Client: My target is a YCII-related domain-containing protein: MEFVVFYTLREGADRARVLEVYPRHKAYYEAFRAHGGGLLALGPFQTPDPAASSMGLFSSREDAERFIADDPFVLEGLAEPRVLEWNAVRFT

My starting minibinder is: GMSPKEQLLDLVEKAINAPSEEEEAKYLAKMEEVAKKNGYSEELVKSLRTFVKGMREELEKSEFKFEVSDELLFFIYAVISMLNR

Predicted structure:
């Protein structure tokens, strides 16, 4: 089982502020992975979607919750996260 | 030819990865010139300059090495396109 976090930009989020905060967000997720955090993938959608602006994929709910708790985008009030449980079937 | 947006992205990436403050300043100056010639706002230019500074600070502070990747450039491209000035 894998855990998906969808992020939506809060209404009124300024794109300039998103860009200003992004370096901290990048340093954060790099450190999270370097310290053994179960972040499998992360990134924005190419085209805006009503469901989310970006998503992350996690190996456990605990890691997903831990990640979003200290994510600079969440702490700065720019993004609203929600966790979904995904019964993925992998092909290859 | 690269589009003005692609030129901005290229220059921002080079500024972030510049080996010295002198080279960083050269790339930022070129980025500002491209933005000005193509009608991008001073607010966008300020935001990109702040972004470059922020990325360089986080790269310097990190206990571990990380790199600017193509995914980061896609994020910046999306933001520049939304600001579209």
């Amino acid at each position: 089982m894998e855990f998906v976090v969808f992020y939506t930009l809060r209404e009124g989020a300024d794109r300039a502020r998103v860009l200003e905060v992004y370096p901290r967000h990048k340093a954060y997720y790099e450190a999270f992975r370097a310290h053994g955090g179960g972040l499998l993938a992360l990134g924005p959608f190419q085209t805006p979607d009503p469901a989310a602006s970006s998503m992350g994929l996690f190996s456990s709910r605990e890691d997903a919750e831990r990640f979003i708790a200290d994510d600079p985008f969440v702490l700065e009030g720019l993004a609203e996260p929600r966790v979904l449980e995904w019964n993925a079937v992998r092909f290859t | 030819g690269m589009s003005p947006k692609e030129q901005l992205l290229d220059l921002v990436e080079k500024a972030i990865n510049a080996p010295s403050e002198e080279e960083e300043a050269k790339y930022l100056a070129k980025m500002e010139e491209v933005a000005k010639k193509n009608g991008y706002s001073e607010e966008l230019v300020k935001s990109l300059r702040t972004f470059v500074k922020g990325m360089r600070e986080e790269l310097e502070k990190s206990e571990f090495k990380f790199e600017v990747s193509d995914e980061l450039l896609f994020f910046i491209y999306a933001v520049i396109s939304m600001l579209n000035r």

How does it sit?

Consultant: Binder helices 3 and 4 and their connecting loop lie along the target's helical stretch from Arg15 to Ala34. The binder's Phe51, Met55, Leu72 and Phe75 gather around target Tyr22 and Pro23, while its Phe66 covers Lys26, Ala27 and Glu30. Every structure and change in binding here is computed, not measured.

Client: Take R49I+T50I+Y77H+V79M. Binder Arg49 and Tyr77 have no steady contact, Thr50 grazes target Glu20, and Val79 meets target Leu19. Does predicted binding get stronger?

Consultant: Yes, stronger binding is predicted, and this variant becomes the template. Ile50 packs against Glu20 and Met79 spans Arg15 and Leu19, while Ile49 and His77 make no lasting contact. Added nonpolar contact probably helps, though no substitution is isolated.

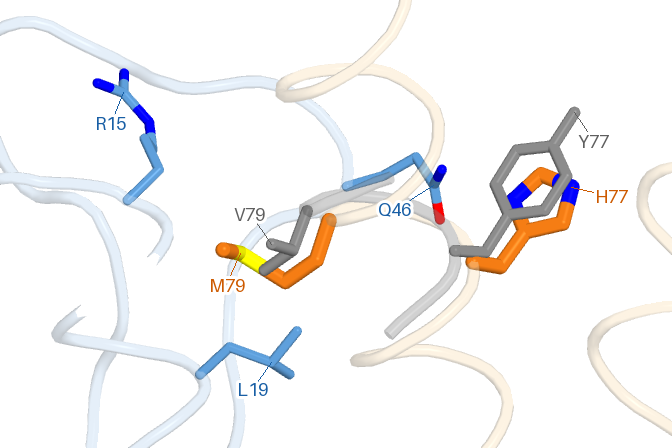
V79M and Y77H with target Arg15, Leu19 and Gln46; old side chains are gray, new ones orange and target residues blue. In every panel, a dashed line is a polar contact in that particular model; the text counts only contacts that most of the models share.

Client: Classify I50A+F51I+L72F: enhancing, neutral or detrimental? Ile50 touches target Glu20, Phe51 covers Leu19, Tyr22 and Pro23, and Leu72 meets Tyr22.

Consultant: Strongly detrimental, as modelled. Phe72 adds Lys26, but Ala50 loses Glu20 and Ile51 only skims Leu19 and Pro23, probably leaving that patch underfilled.

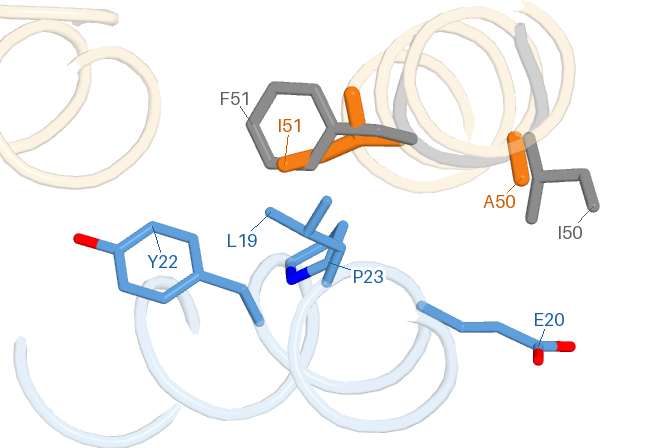
F51I and I50A with target Leu19, Glu20, Tyr22 and Pro23.

Client: Would F66E+E71R+L72V+L83Q be an upgrade? Phe66 covers target Lys26, Ala27 and Glu30; Glu71 pairs with Lys26; Leu72 meets Tyr22, and Leu83 Arg15.

Consultant: No, a large predicted downgrade. Gln83 hydrogen-bonds to Arg15, but Glu66 brings negative charge beside Glu30, Arg71 gives up the salt bridge, and Val72 loses contact. Repulsion and lost packing are plausible causes.

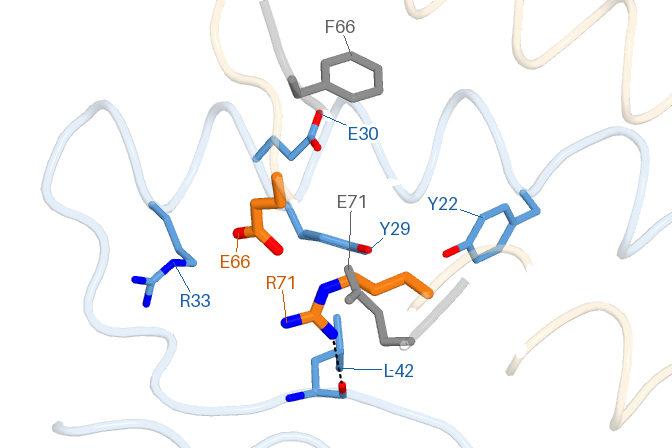
F66E and E71R with target Tyr22, Tyr29 and Glu30, the old binder overlaid on the new pose.

Client: Does L59I+I76L+L83F strengthen or weaken the modelled complex? Of these, only Leu83 steadily touches the target, at Arg15.

Consultant: It is predicted to strengthen it, making this the new template. Phe83 covers Arg15, Ala16 and Leu19, Leu76 brushes Leu19, and Ile59 stays clear. The broad ring may contribute, as may a new hydrogen bond from binder Ser69 to target Lys26.

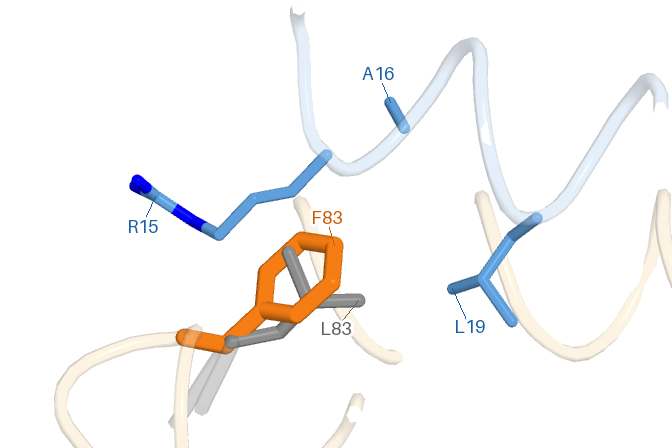
L83F with target Arg15, Ala16 and Leu19.

Client: What affinity change is expected for E67Q+E71D+F74L+L76Y? Glu67 has a backbone hydrogen bond to target Lys26, Glu71 now bonds to Tyr22 and Tyr29, Phe74 meets Pro44, and Leu76 brushes Leu19.

Consultant: A predicted decrease. Asp71 keeps only the Tyr29 bond, perhaps too short to serve both tyrosines. Gln67 loses the backbone bond, and Leu74 and Tyr76 lack steady partners.

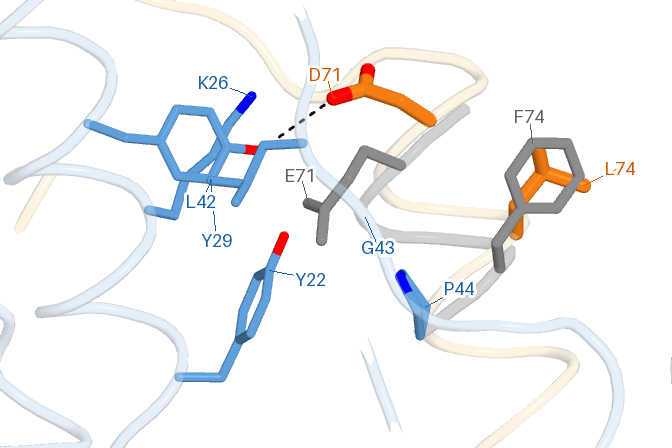
E71D and F74L with target Tyr22, Tyr29 and Pro44.

Client: Tell me what F51Y+E67V+L76M+M82R does to computed affinity. Phe51 covers target Leu19, Tyr22 and Pro23, Glu67 bonds to Lys26, Leu76 brushes Leu19, and Met82 holds Arg15.

Consultant: It lowers predicted affinity sharply. Tyr51 keeps its partners, Met76 packs on Leu19, and Arg82 adds a bond to target Phe45's backbone. However, binder residues 67, 69 and 71 each lose a hydrogen bond, which may outweigh those gains.

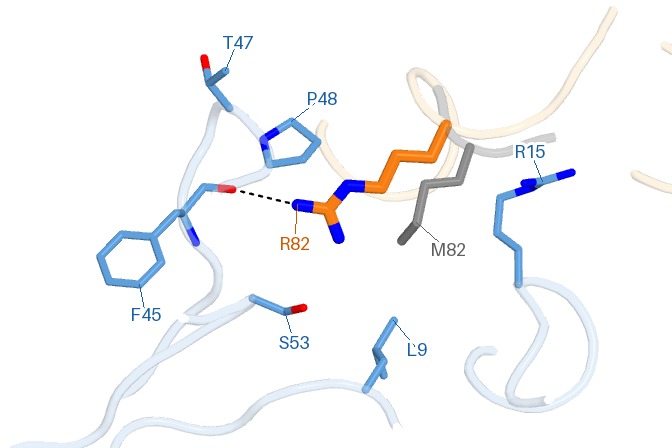
M82R with target Arg15, Phe45 and Pro48.

Client: Is E43K+F51L+M82Q predicted to bind more strongly than the template? Binder Glu43 lies near the like charge of target Asp14, Phe51 covers its usual patch, and Met82 holds Arg15.

Consultant: No; predicted binding roughly matches the template, which stays. Lys43 forms a salt bridge with Asp14, Leu51 keeps the same partners, and Gln82 trades Arg15 for target Pro48. Gains and losses may cancel.

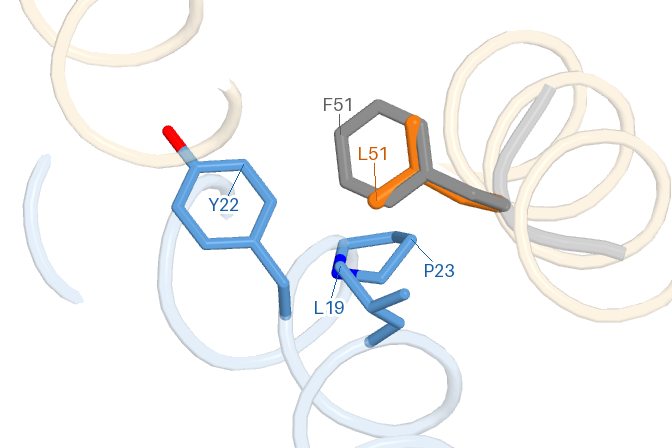
F51L with target Leu19, Tyr22 and Pro23.

Client: How would you classify S47D+E67K+M82N+F83L? Binder Ser47 grazes target Ala16 and Leu19, Glu67 bonds to Lys26, Met82 holds Arg15, and Phe83 covers Arg15, Ala16 and Leu19.

Consultant: Detrimental, by prediction. Asp47 pairs with Arg15, but Asn82 leaves it, Leu83 retains only Arg15, and Lys67 loses the backbone bond. The salt bridge apparently cannot repay those losses.

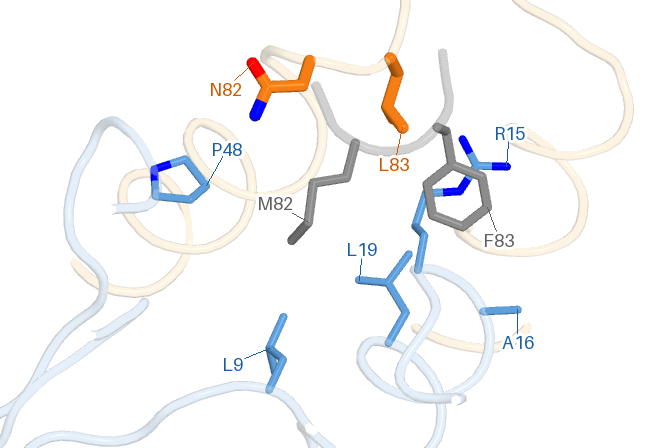
F83L and M82N with target Arg15, Ala16, Leu19 and Pro48.

Client: Suppose I swap in F51L+E58M+N84F. Phe51 covers target Leu19, Tyr22 and Pro23, Glu58 lies along Pro23, Arg24 and Ala27, and Asn84 has no steady partner. An upgrade?

Consultant: No, a steep predicted downgrade. Leu51 misses Pro23, Met58 keeps its partners, Phe84 finds none, and Glu67's backbone bond disappears. F51L also appears in the neutral variant, so the cause is unclear.

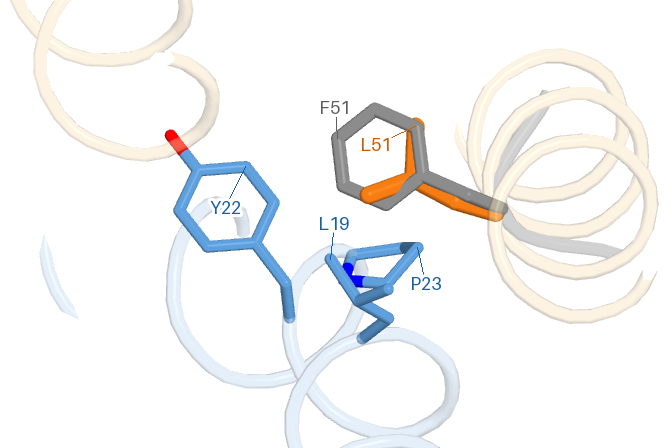
F51L with target Leu19, Tyr22 and Pro23.

Client: Is F51M+E58Q+E67Y expected to strengthen or weaken the complex? Phe51 and Glu58 share target Pro23, and Glu67 bonds to Lys26.

Consultant: It weakens the modelled complex. Met51 misses Tyr22 and Tyr67 loses the backbone bond. Gln58 packs as before, but removing negative charge near Arg24 might also cost something.

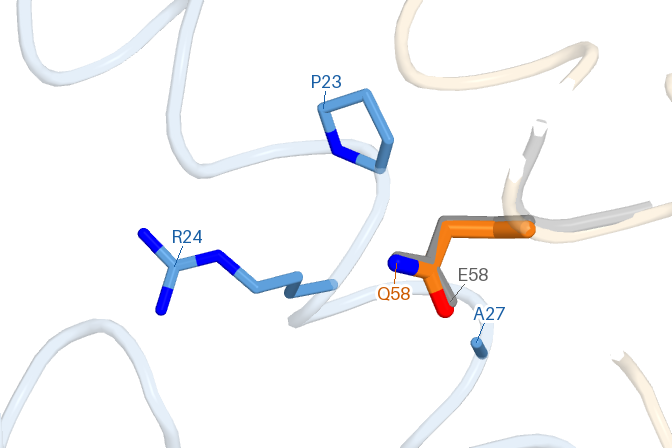
E58Q with target Pro23, Arg24 and Ala27.

Client: What change is expected for E58D+L76V+F83L? Glu58 spans target Pro23, Arg24 and Ala27, Leu76 brushes Leu19, and Phe83 covers Arg15, Ala16 and Leu19.

Consultant: A large predicted decrease, with no trustworthy pose to read contacts from. All three side chains shrink, so lost reach is a reasonable guess.

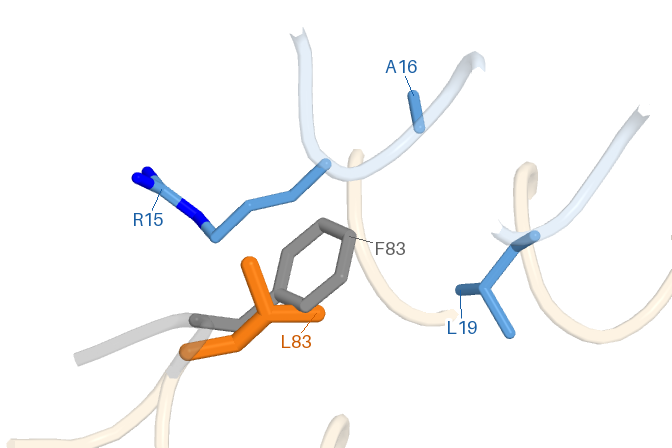
F83L with target Arg15, Ala16 and Leu19, the variant overlaid on the template's pose.

Client: Tell me what M55V+E67R+F74L+N84L does. Met55 touches target Tyr22, Pro23 and Lys26, Glu67 bonds to Lys26, Phe74 meets Pro44, and Asn84 is free.

Consultant: It greatly lowers predicted affinity and leaves the placement uncertain. Valine is shorter than methionine and less suited to a helix, and Arg67 might repel Lys26, but both ideas are conjecture.

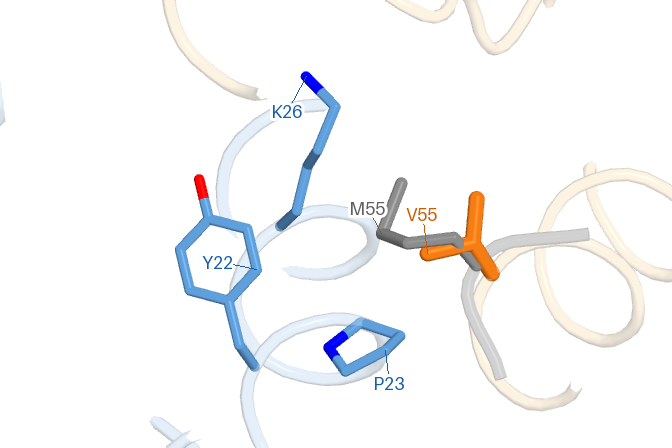
M55V with target Tyr22, Pro23 and Lys26.

Client: Is E58A+L72P+F75I+F83I predicted to bring stronger binding? Glu58 spans target Pro23, Arg24 and Ala27; Leu72 meets Tyr22 and Lys26; Phe75 covers Val18, Leu19 and Tyr22; Phe83 covers Arg15, Ala16 and Leu19.

Consultant: No, predicted binding weakens greatly. Ala58 keeps only Pro23, Ile75 trades Val18 and Leu19 for Pro44, and Ile83 loses contact. Pro72 hardly reaches its partners and may distort helix 4.

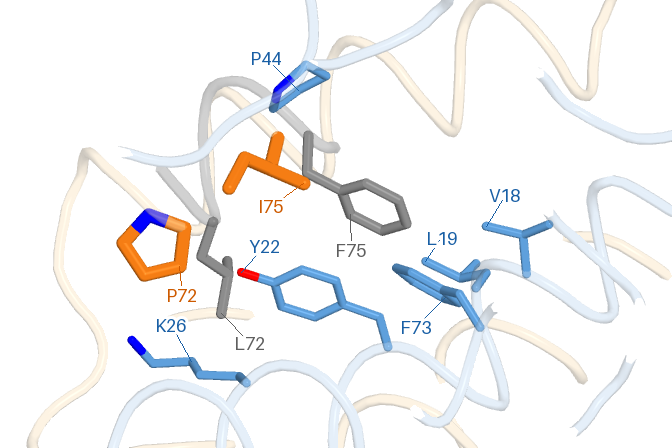
F75I and L72P with target Val18, Leu19, Tyr22 and Lys26.

Client: Is F51Y+E67D+E71Q+F74L enhancing, neutral or detrimental? Phe51 covers target Leu19, Tyr22 and Pro23, Glu67 bonds to Lys26, Glu71 to Tyr22 and Tyr29, and Phe74 meets Pro44.

Consultant: Severely detrimental in the prediction. Asp67 preserves the backbone bond, but Tyr51 misses Leu19, Gln71 leaves both tyrosines, and Leu74 loses Pro44. Those tyrosine hydroxyls may prefer a charged acceptor.

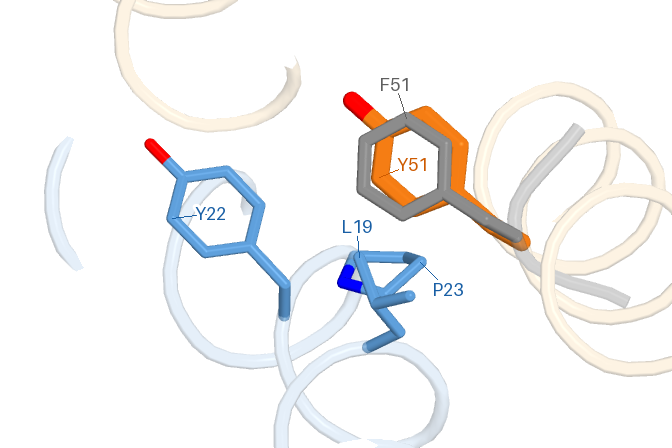
F51Y with target Leu19, Tyr22 and Pro23.

Client: Would F51W+F66P+L72Q+F75I be an upgrade? Phe51, Leu72 and Phe75 surround target Tyr22, and Phe66 covers Lys26, Ala27 and Glu30.

Consultant: No, a major predicted downgrade, without a reliable pose. Changing the size or polarity of four packing residues probably disrupts the fit.

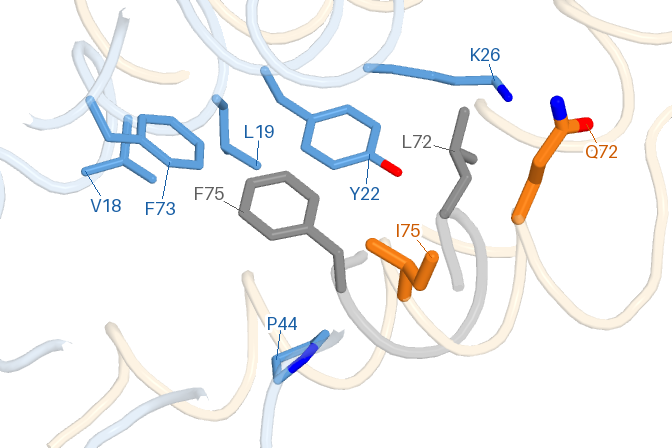
F75I and L72Q with target Val18, Leu19, Tyr22 and Lys26.

Client: Does E67R+L72F+F75Y strengthen or weaken the predicted complex? Glu67 bonds to target Lys26, Leu72 meets Tyr22 and Lys26, and Phe75 covers Val18, Leu19 and Tyr22.

Consultant: It weakens the modelled complex considerably. Phe72 keeps its partners, but Arg67 loses the backbone bond, and Tyr75 exchanges Val18 and Leu19 for Pro44. Like isoleucine, tyrosine seems to fit that nonpolar patch poorly.

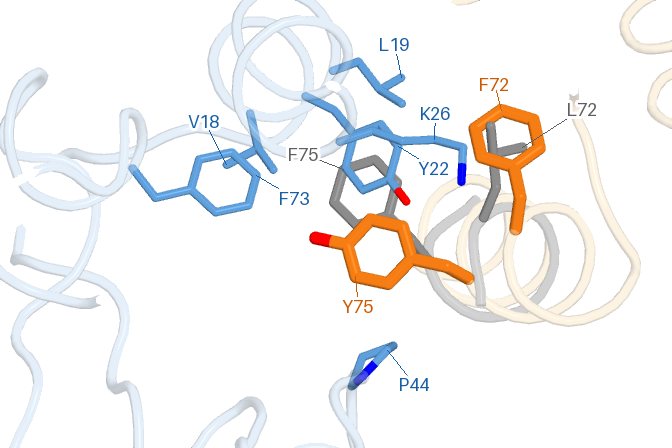
F75Y and L72F with target Val18, Leu19, Tyr22 and Lys26.

Client: What is expected for F51M+G54W+M79T? Phe51 covers target Leu19, Tyr22 and Pro23, Gly54 grazes Pro23, and Met79 touches Arg15, Val18 and Leu19.

Consultant: A steep decrease in predicted affinity, and the pose is doubtful. Tryptophan may crowd Pro23, while short, polar threonine is unlikely to replace methionine's packing.

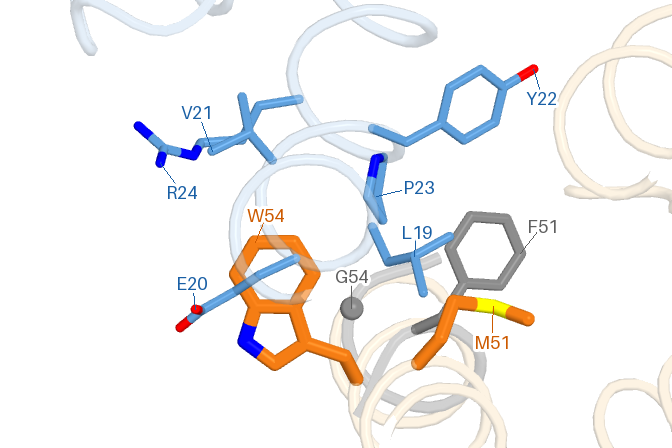
F51M and G54W with target Leu19, Tyr22 and Pro23.

Client: Tell me what E58P+L76I+M79I does. Glu58 spans target Pro23, Arg24 and Ala27, Leu76 brushes Leu19, and Met79 touches Arg15, Val18 and Leu19.

Consultant: It lowers predicted affinity markedly, and no dependable pose emerges. Proline could kink helix 3, and isoleucine may lack methionine's reach.

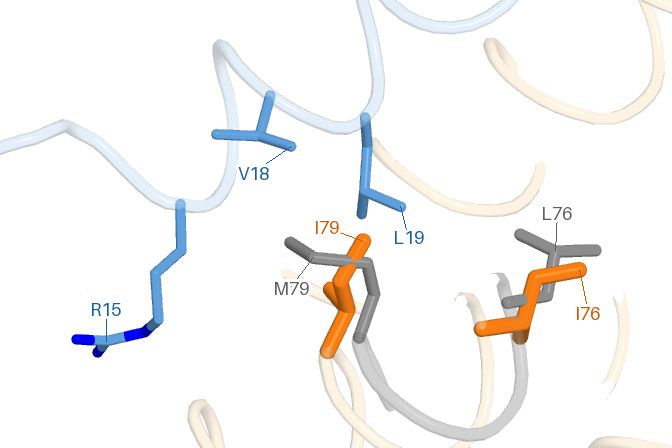
M79I and L76I with target Arg15, Val18 and Leu19.

Client: Which design comes out best?

Consultant: The template carrying R49I+T50I+L59I+I76L+Y77H+V79M+L83F, with a confidently modelled interface and far better predicted binding than the start: GMSPKEQLLDLVEKAINAPSEEEEAKYLAKMEEVAKKNGYSEELVKSLIIFVKGMREEIEKSEFKFEVSDELLFFLHAMISMFNR

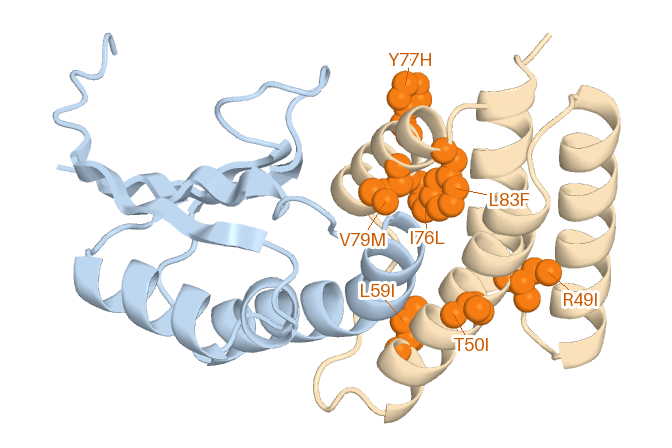
The final complex, target pale blue and binder pale orange, with side chains changed from the start as orange spheres.

Client: So what does this target want?

Consultant: The predictions favor broad nonpolar coverage from target Arg15 to Pro23, supplied by binder Phe51, Met55, Leu72, Phe75, Met79 and Phe83, with Ile50 against Glu20. Leucine at 51 is tolerated in one combination. Further along, they favor Glu58 beside Arg24, Phe66 over Lys26 and Ala27, Phe74 on Pro44, and hydrogen bonds from Glu67's backbone and Ser69 to Lys26, and from Glu71 to Tyr22 and Tyr29.

They disfavor shrinking the main packing residues, bulk at 54, proline in the binding helices, and negative charge facing Glu30. Since substitutions always come in groups, each preference remains an inference.